Reshaping a helical minibinder against RecO

The starting design was a 63-residue minibinder with two helices set against RecO, a DNA repair protein, here from the Microgenomates group.

Target sequence: MNTYKAEGIVLKTINYQEADKIVSIYTSKRGKVSCLAKGVRKLTSRKRGSLEVFNQISFFATRGKGFDIITEVECLDDFNEWRGNLKKVASAYEISEITDKLTAEEDEHGEVYEILVSALIKLKFAKAEELDFLVEKFGEKLLMVLGFWPKEKPFPGELSVFQKIEEIIEKELKSKNFSEKVKD

Starting binder sequence: MSETVKKIDALKRALAPIYMQLMELKFQVEDDPEYAEVFRSIKRLLRRAYDLVDELEEMRARQ

Predicted structure:
């Protein structure tokens, strides 16, 4: 069995079978991976708090045929500074969903992890009026890094980054429009 | 910080976990049009609730 250690951001979790979760993690050096976390939904599990969405984690996993299997996990940053802030949590979901929908499994792009972590850290200090801009700029950077937009061309100010992303993925984003307000 | 201001803040902070539960459910289920409409309605109500708690906070701050 091929075992590895990685560092990543939890993008999404989905309940699986009786006590397990499938965890989508964007890693620093392996791109996005899908991992099975066995027994993590049991009340006695030590892994429950470490595998929450948005956590920055260090983990060990064993390569599997379908999903890799997480064996050990440590939470490096739970971003608790903003988990009690509804608008910031909504922005974090937009950031995580954009990353998840635009990236392929195990397709490493060198800057994606860095801009993702930077965006989640910036939420710690962002003012409420800055959140839409922060998410928009994250989306623009992600499109450029992934090759969906030329790095030399500025992103048009009138074009919604969400509309461009939805055109690429051909689906609606589930997290969008929460932070949309009529500007005064 | 007065006791009333603390309670308003606690109410505001309670809305974030509800939204996280909503989003977990949305990602768990398929994109059924009937579910999608209900999810949009819940998200809209949470947004309005947040705005109203924000107004309550503003009203208290003026006193």
């Amino acid at each position: 069995m091929n075992t590895y250690k990685a560092e990543g951001i939890v993008l999404k979790t989905i309940n699986y079978q009786e006590a397990d979760k499938i965890v989508s993690i964007y890693t620093s050096k392996r791109g996005k991976v899908s991992c099975l976390a066995k027994g993590v939904r049991k009340l006695t599990s030590r892994k429950r708090g470490s595998l929450e969405v948005f956590n920055q984690i260090s983990f060990f996993a064993t390569r599997g045929k379908g999903f890799d299997i997480i064996t050990e996990v440590e939470c490096l940053d739970d971003f608790n500074e903003w988990r009690g802030n509804l608008k910031k949590v909504a922005s974090a979901y937009e950031i995580s969903e954009i990353t998840d929908k635009l990236t392929a499994e195990e397709d490493e792009h060198g800057e994606v992890y860095e801009i993702l972590v930077s965006a989640l850290i910036k939420l710690k200090f962002a003012k409420a009026e800055e959140l839409d801009f922060l998410v928009e700029k994250f989306g623009e950077k992600l499109l450029m890094v992934l090759g969906f937009w030329p790095k030399e061309k500025p992103f048009p100010g009138e074009l919604s980054v969400f509309q461009k992303i939805e055109e690429i993925i051909e689906k609606e984003l589930k997290s969008k429009n929460f932070s949309e307000k009529v500007k005064d | 910080m007065s006791e009333t201001v603390k309670k308003i803040d606690a109410l505001k902070r309670a809305l974030a976990p509800i939204y996280m539960q909503l989003m977990e459910l949305k990602f768990q289920v398929e994109d059924d049009p009937e579910y999608a409409e209900v999810f949009r309605s819940i998200k809209r109500l949470l947004r309005r609730a947040y705005d109203l708690v924000d107004e309550l906070e503003e009203m208290r701050a003026r006193q």

On the binder's first helix, Y19, M20 and M23 gathered around the target's Y93, while F27 reached the target's K12, Y93, E97 and K174. From the second helix, Y50 rested against the target's L86 and K87, and K43 and R47 met the stretch around its F178.

All structures and binding outcomes here came from computer prediction, and none was measured in an experiment. Each trial made a swap in the binder and was compared with the parent sequence, meaning the best design up to that point.

The first trial, A16G, lowered predicted affinity. On the first helix, A16 had sat against the target's G84, whereas glycine only grazed that residue and its neighbors. Binder Y50 gained a hydrogen bond to the target's N85, but M20 and K26 lost theirs. Alanine's methyl group probably helped both to fill the space and to steady the helix.

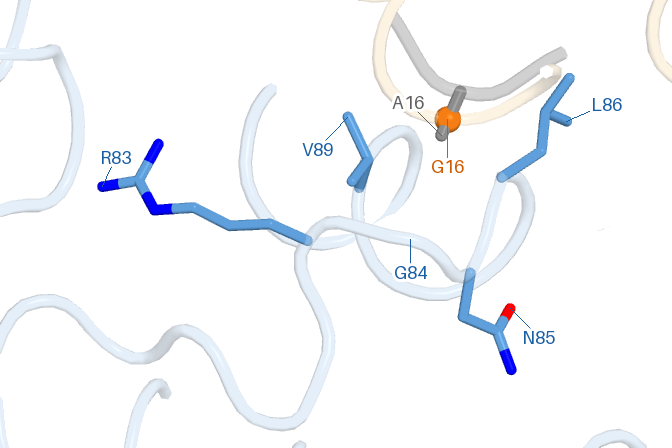
A16G beside the target's R83, G84, N85, L86 and V89, with the old side chain in gray, the new one in orange and target residues in blue. The close-ups each come from a single predicted structure, whose polar contacts are dashed; the text counts only contacts that most of the models share.

D51E, on the second helix, left predicted affinity about the same. Neither aspartate nor the longer glutamate made lasting contact with RecO, and the parent sequence stayed in place.

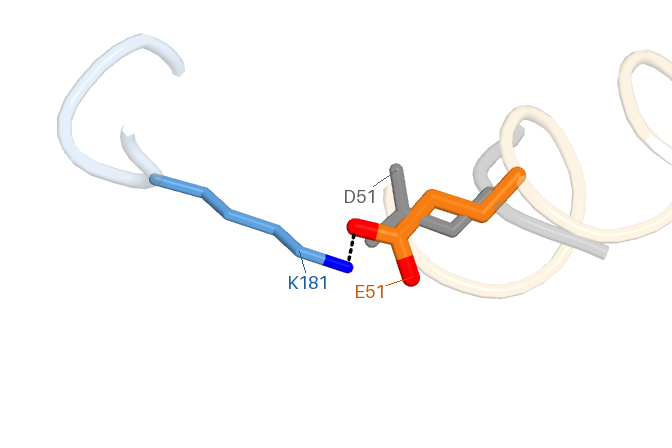
D51E with the target's K181.

With R47Q, predicted binding was again essentially unchanged. Arginine had leaned on the target's F178 and hydrogen bonded to the backbone of E180. Glutamine did both and added a bond to the F178 backbone. Backbone groups can accept hydrogen bonds from a neutral amide too, so the positive charge seemed dispensable.

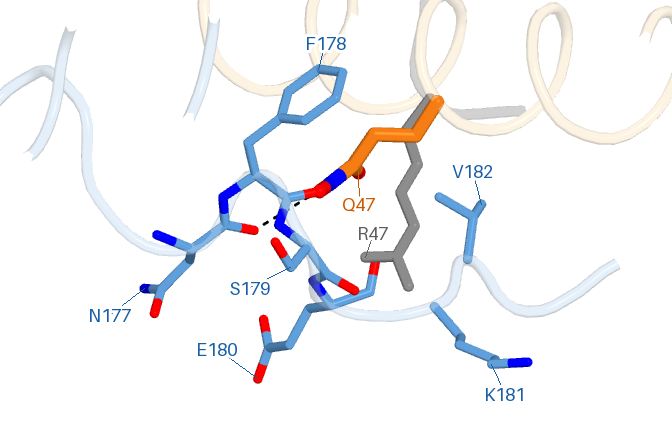
R47Q alongside the target's N177 through V182.

E24Y made predicted binding much weaker. This first-helix glutamate had no steady partner on the target, yet with tyrosine the binder could not be placed reliably. The original contacts did not explain this, though a large, mostly nonpolar side chain may have suited the spot poorly.

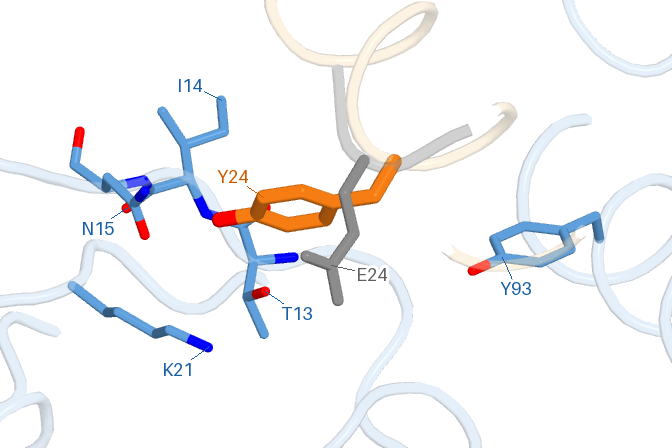
E24Y laid onto the parent's pose, with the target's T13, I14, N15, K21 and Y93.

Predicted affinity held level with Y50R. Arginine kept tyrosine's contacts with the target's L86 and K87, presumably through its long hydrocarbon stem, and hydrogen bonded to the backbone of F178 and E180. Binder R44 and R47 also found new contacts along that stretch, but these brought no overall gain.

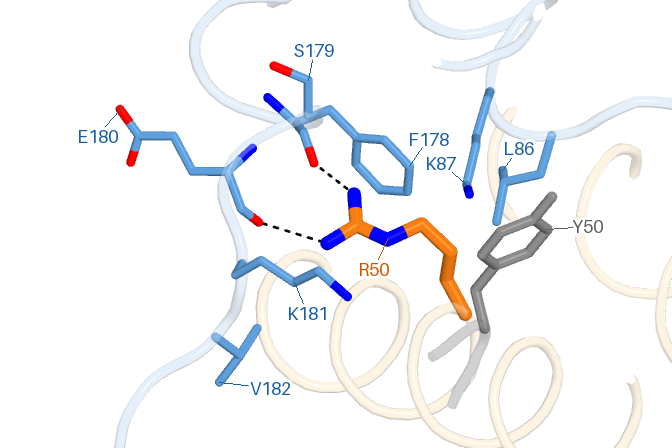
Y50R with the target's L86, K87 and F178 through V182.

L46V made little difference to predicted binding. On the second helix, leucine had only brushed the target's L86 and F178, while valine settled against L86. New hydrogen bonds appeared elsewhere, involving binder V29 and R47, but either hydrophobic side chain seemed adequate here.

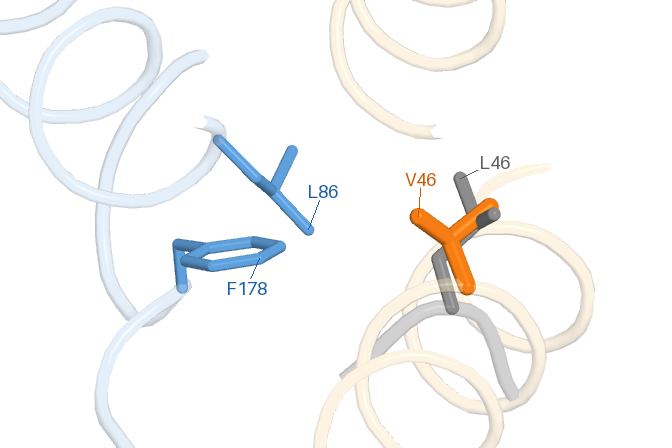
L46V near the target's L86 and F178.

M23F sharply decreased predicted affinity. Methionine had lain against the target's Y93 and S175, and with phenylalanine the prediction gave no dependable arrangement of the two proteins. A rigid ring may have been unable to fit where a slender, flexible chain did.

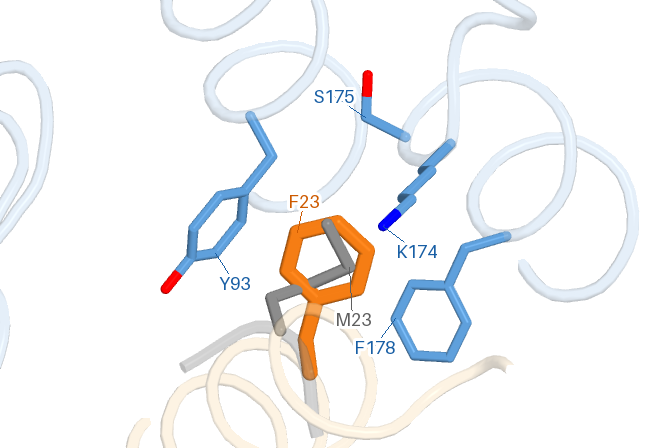
M23F with the target's Y93, K174, S175 and F178.

Predicted affinity was also much lower with M20L. Leucine still touched the target's F54 and V89, but methionine's side-chain contact with Y93 was gone, as was the hydrogen bond from the binder's backbone to that tyrosine. The two residues are similarly hydrophobic, so the likely difference was shape, since leucine branches and has a shorter reach.

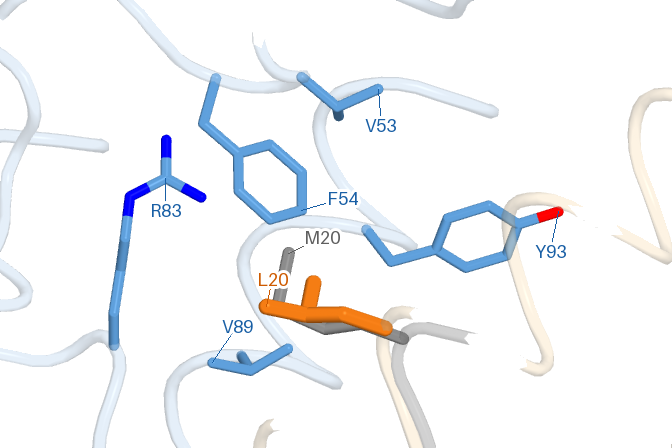
M20L among the target's V53, F54, R83, V89 and Y93.

M23L weakened predicted binding severely. In place of methionine's contacts with the target's Y93 and S175, there was no trustworthy binding position at all. With both a ring and a branched chain faring badly, hydrophobicity alone appeared insufficient at position 23.

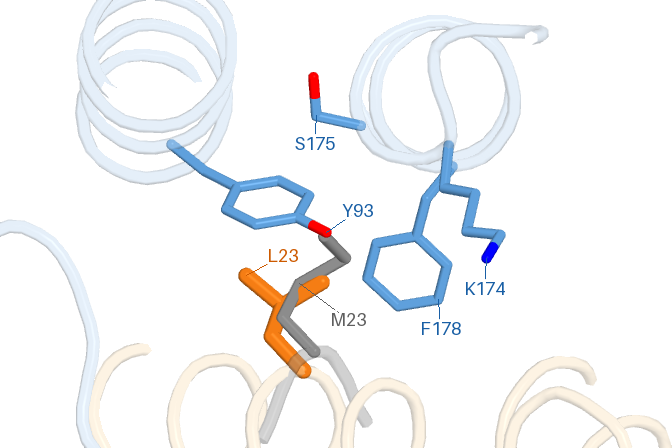
M23L with the target's Y93, K174, S175 and F178.

Y19D brought a large drop in predicted affinity. Tyrosine had spanned the target's L86, A90, Y93 and F178, and the aspartate variant could not be docked with any certainty. A short, charged side chain would leave much of this oily patch uncovered and be costly to bury against it.

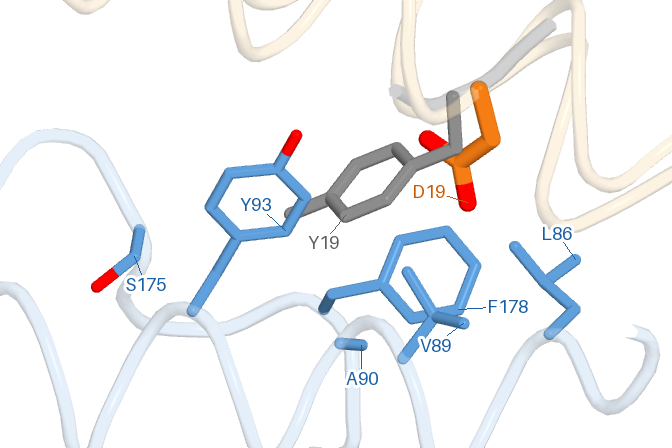
Y19D laid onto the parent's pose, with the target's L86, V89, A90, Y93, S175 and F178.

R13S had no appreciable effect on predicted affinity. From the first helix, arginine and serine alike just skimmed the target's G84. The binder shifted, gaining a hydrogen bond from Y50 to the target's N85 while losing contacts with F178 and S175 and the M20 backbone bond to Y93. Those particular contacts could apparently be traded away, and the swap was not kept.

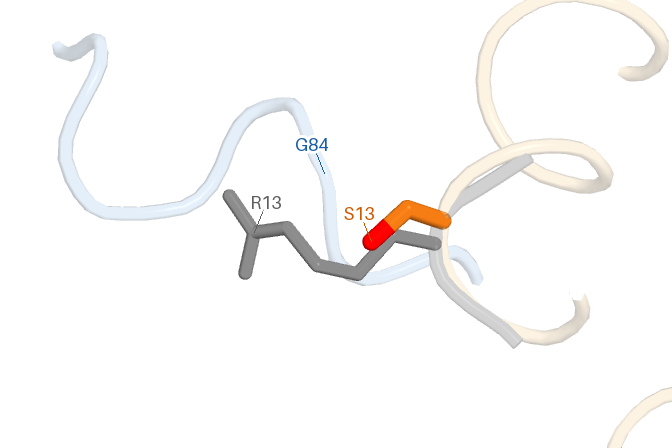
R13S near the target's G84.

E24F left predicted binding far weaker. As with tyrosine, replacing a glutamate that had no regular target contact left the binder's placement uncertain. That suggested tyrosine's hydroxyl had not been the problem.

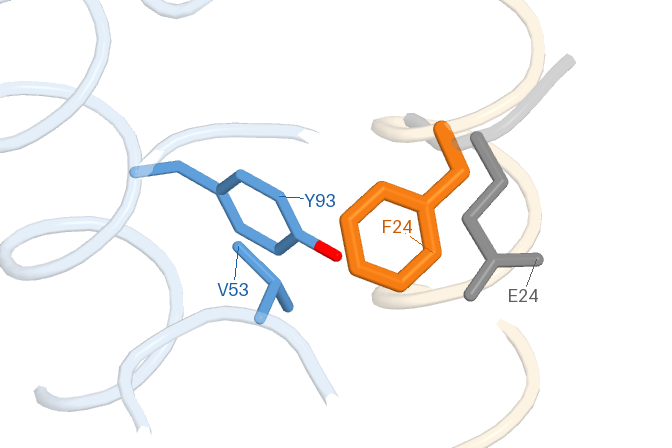
E24F laid onto the parent's pose, with the target's V53 and Y93.

D54E increased predicted affinity. On the second helix, aspartate had made no lasting contact with RecO, but glutamate formed a salt bridge with the target's K87. Its extra methylene group probably brought the same negative charge within reach of the lysine. A salt bridge also appeared between binder R40 and target E172, and may have contributed. This variant became the parent sequence.

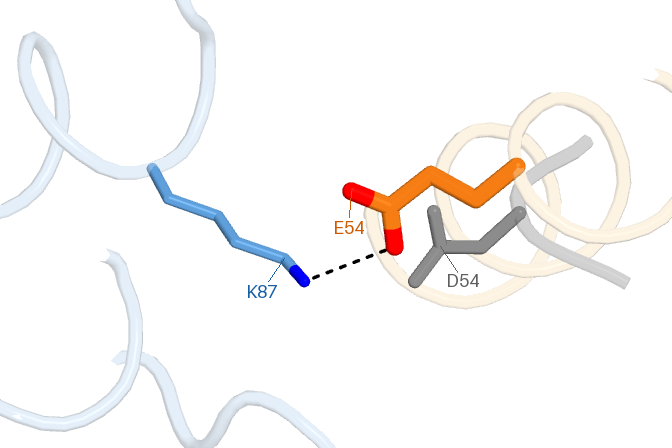
D54E with the target's K87.

On that new parent, E24I made predicted affinity much lower. Glutamate now formed a salt bridge with the target's K21, while the isoleucine variant had no well-defined position on the target. Isoleucine has no ring, so the feature shared by the unfavorable swaps here seemed to be their hydrophobic character.

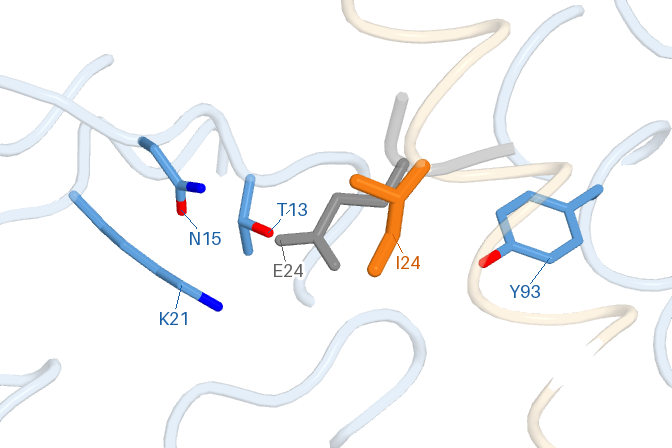
E24I laid onto the parent's pose, with the target's T13, N15, K21 and Y93.

F27A gave stronger predicted binding. Phenylalanine had pressed against the target's K12, E97 and K174, and alanine kept only the contact with K12. The binder shifted, its K26 forming a salt bridge with the target's E97 and its Y50 meeting N85, while contacts with F178 and S175 and the M20 backbone bond to Y93 were lost. Removing a bulky nonpolar ring from among charged residues may have let the helix settle and those opposite charges pair. The swap joined D54E in the parent sequence.

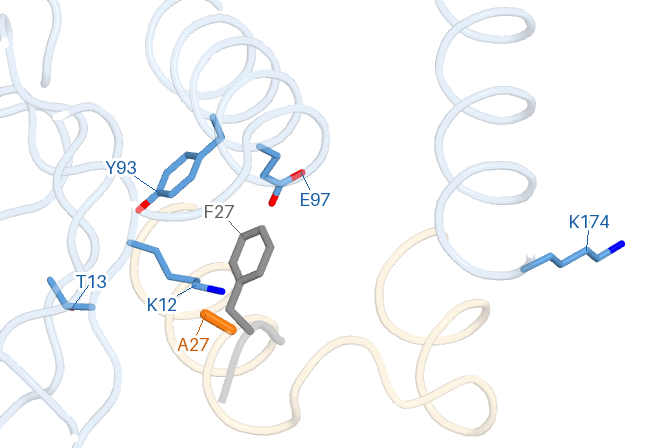
F27A with the target's K12, T13, Y93, E97 and K174.

Predicted affinity stayed about the same with E24H. In the shifted parent, glutamate sat near a like charge, the target's E52. Histidine removed that pairing and lightly touched the target's T13, I14 and N15, while binder Q28 gained contact with I14. A polar ring was thus tolerated, suggesting that polarity mattered more than negative charge, although the earlier swaps here had been made on different parents. Glutamate was retained.

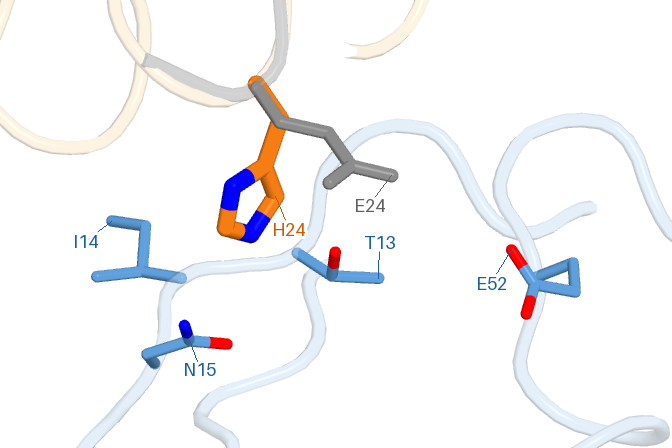
E24H with the target's T13, I14, N15 and E52.

A36M left predicted binding effectively unchanged. Neither side chain at this second-helix position engaged the target consistently, so the added bulk apparently had nothing to work with, and the swap was not carried forward.

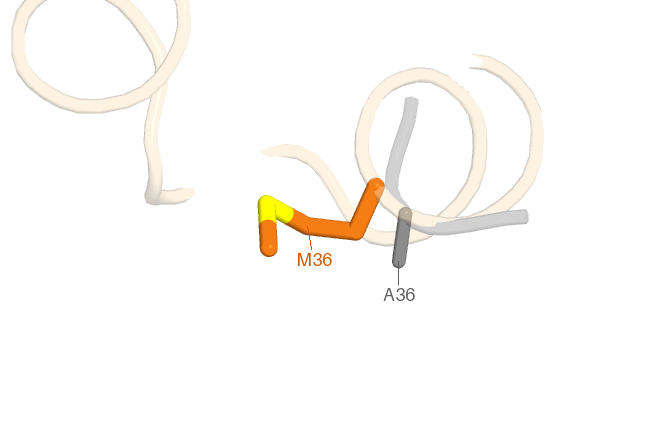
A36M, with no target residue close enough to be drawn.

The best design overall carried D54E and F27A. Its predicted affinity was higher than that of the starting design, and its interface was modelled with confidence.

Final binder sequence: MSETVKKIDALKRALAPIYMQLMELKAQVEDDPEYAEVFRSIKRLLRRAYDLVEELEEMRARQ

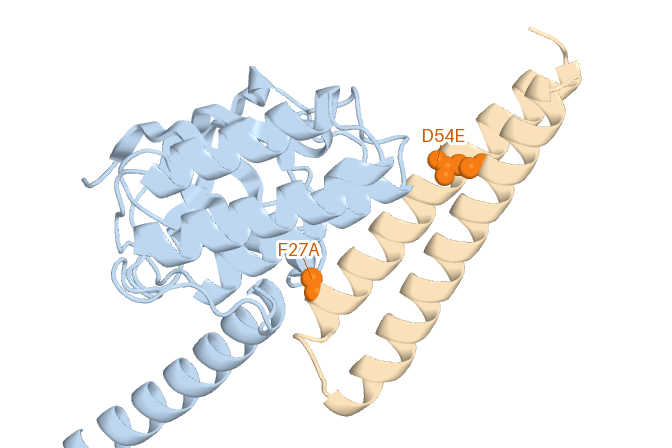
The final complex, with the target in pale blue, the binder in pale orange and the side chains changed by F27A and D54E as orange spheres.

For this target, the predictions favored a closely fitted hydrophobic center. Binder Y19 laid a broad aromatic side chain across the target's L86, A90 and Y93, and flexible methionines at 20 and 23 completed the cover around V89 and Y93. Alanine was preferred to glycine at 16, against the target's G84, and to phenylalanine at 27, beside its K12.

Around that center, the predictions favored charges that could reach a partner: glutamate at binder position 54 for the target's K87, and K26 paired with the target's E97. Binder D51 also paired with K87 in the final model, while Y50 covered the target's N85 through K87 and Q28 hydrogen bonded to the backbone of its N15. Positions 13, 36, 46, 47, 50 and 51 each tolerated the one alternative tried, and extra contacts with the target's F178 through K183 brought no predicted benefit. The changes to avoid, by these predictions, were a short acidic residue at 19, leucine at 20, leucine or phenylalanine at 23, and hydrophobic side chains at 24, where a polar residue was favored even without a steady partner.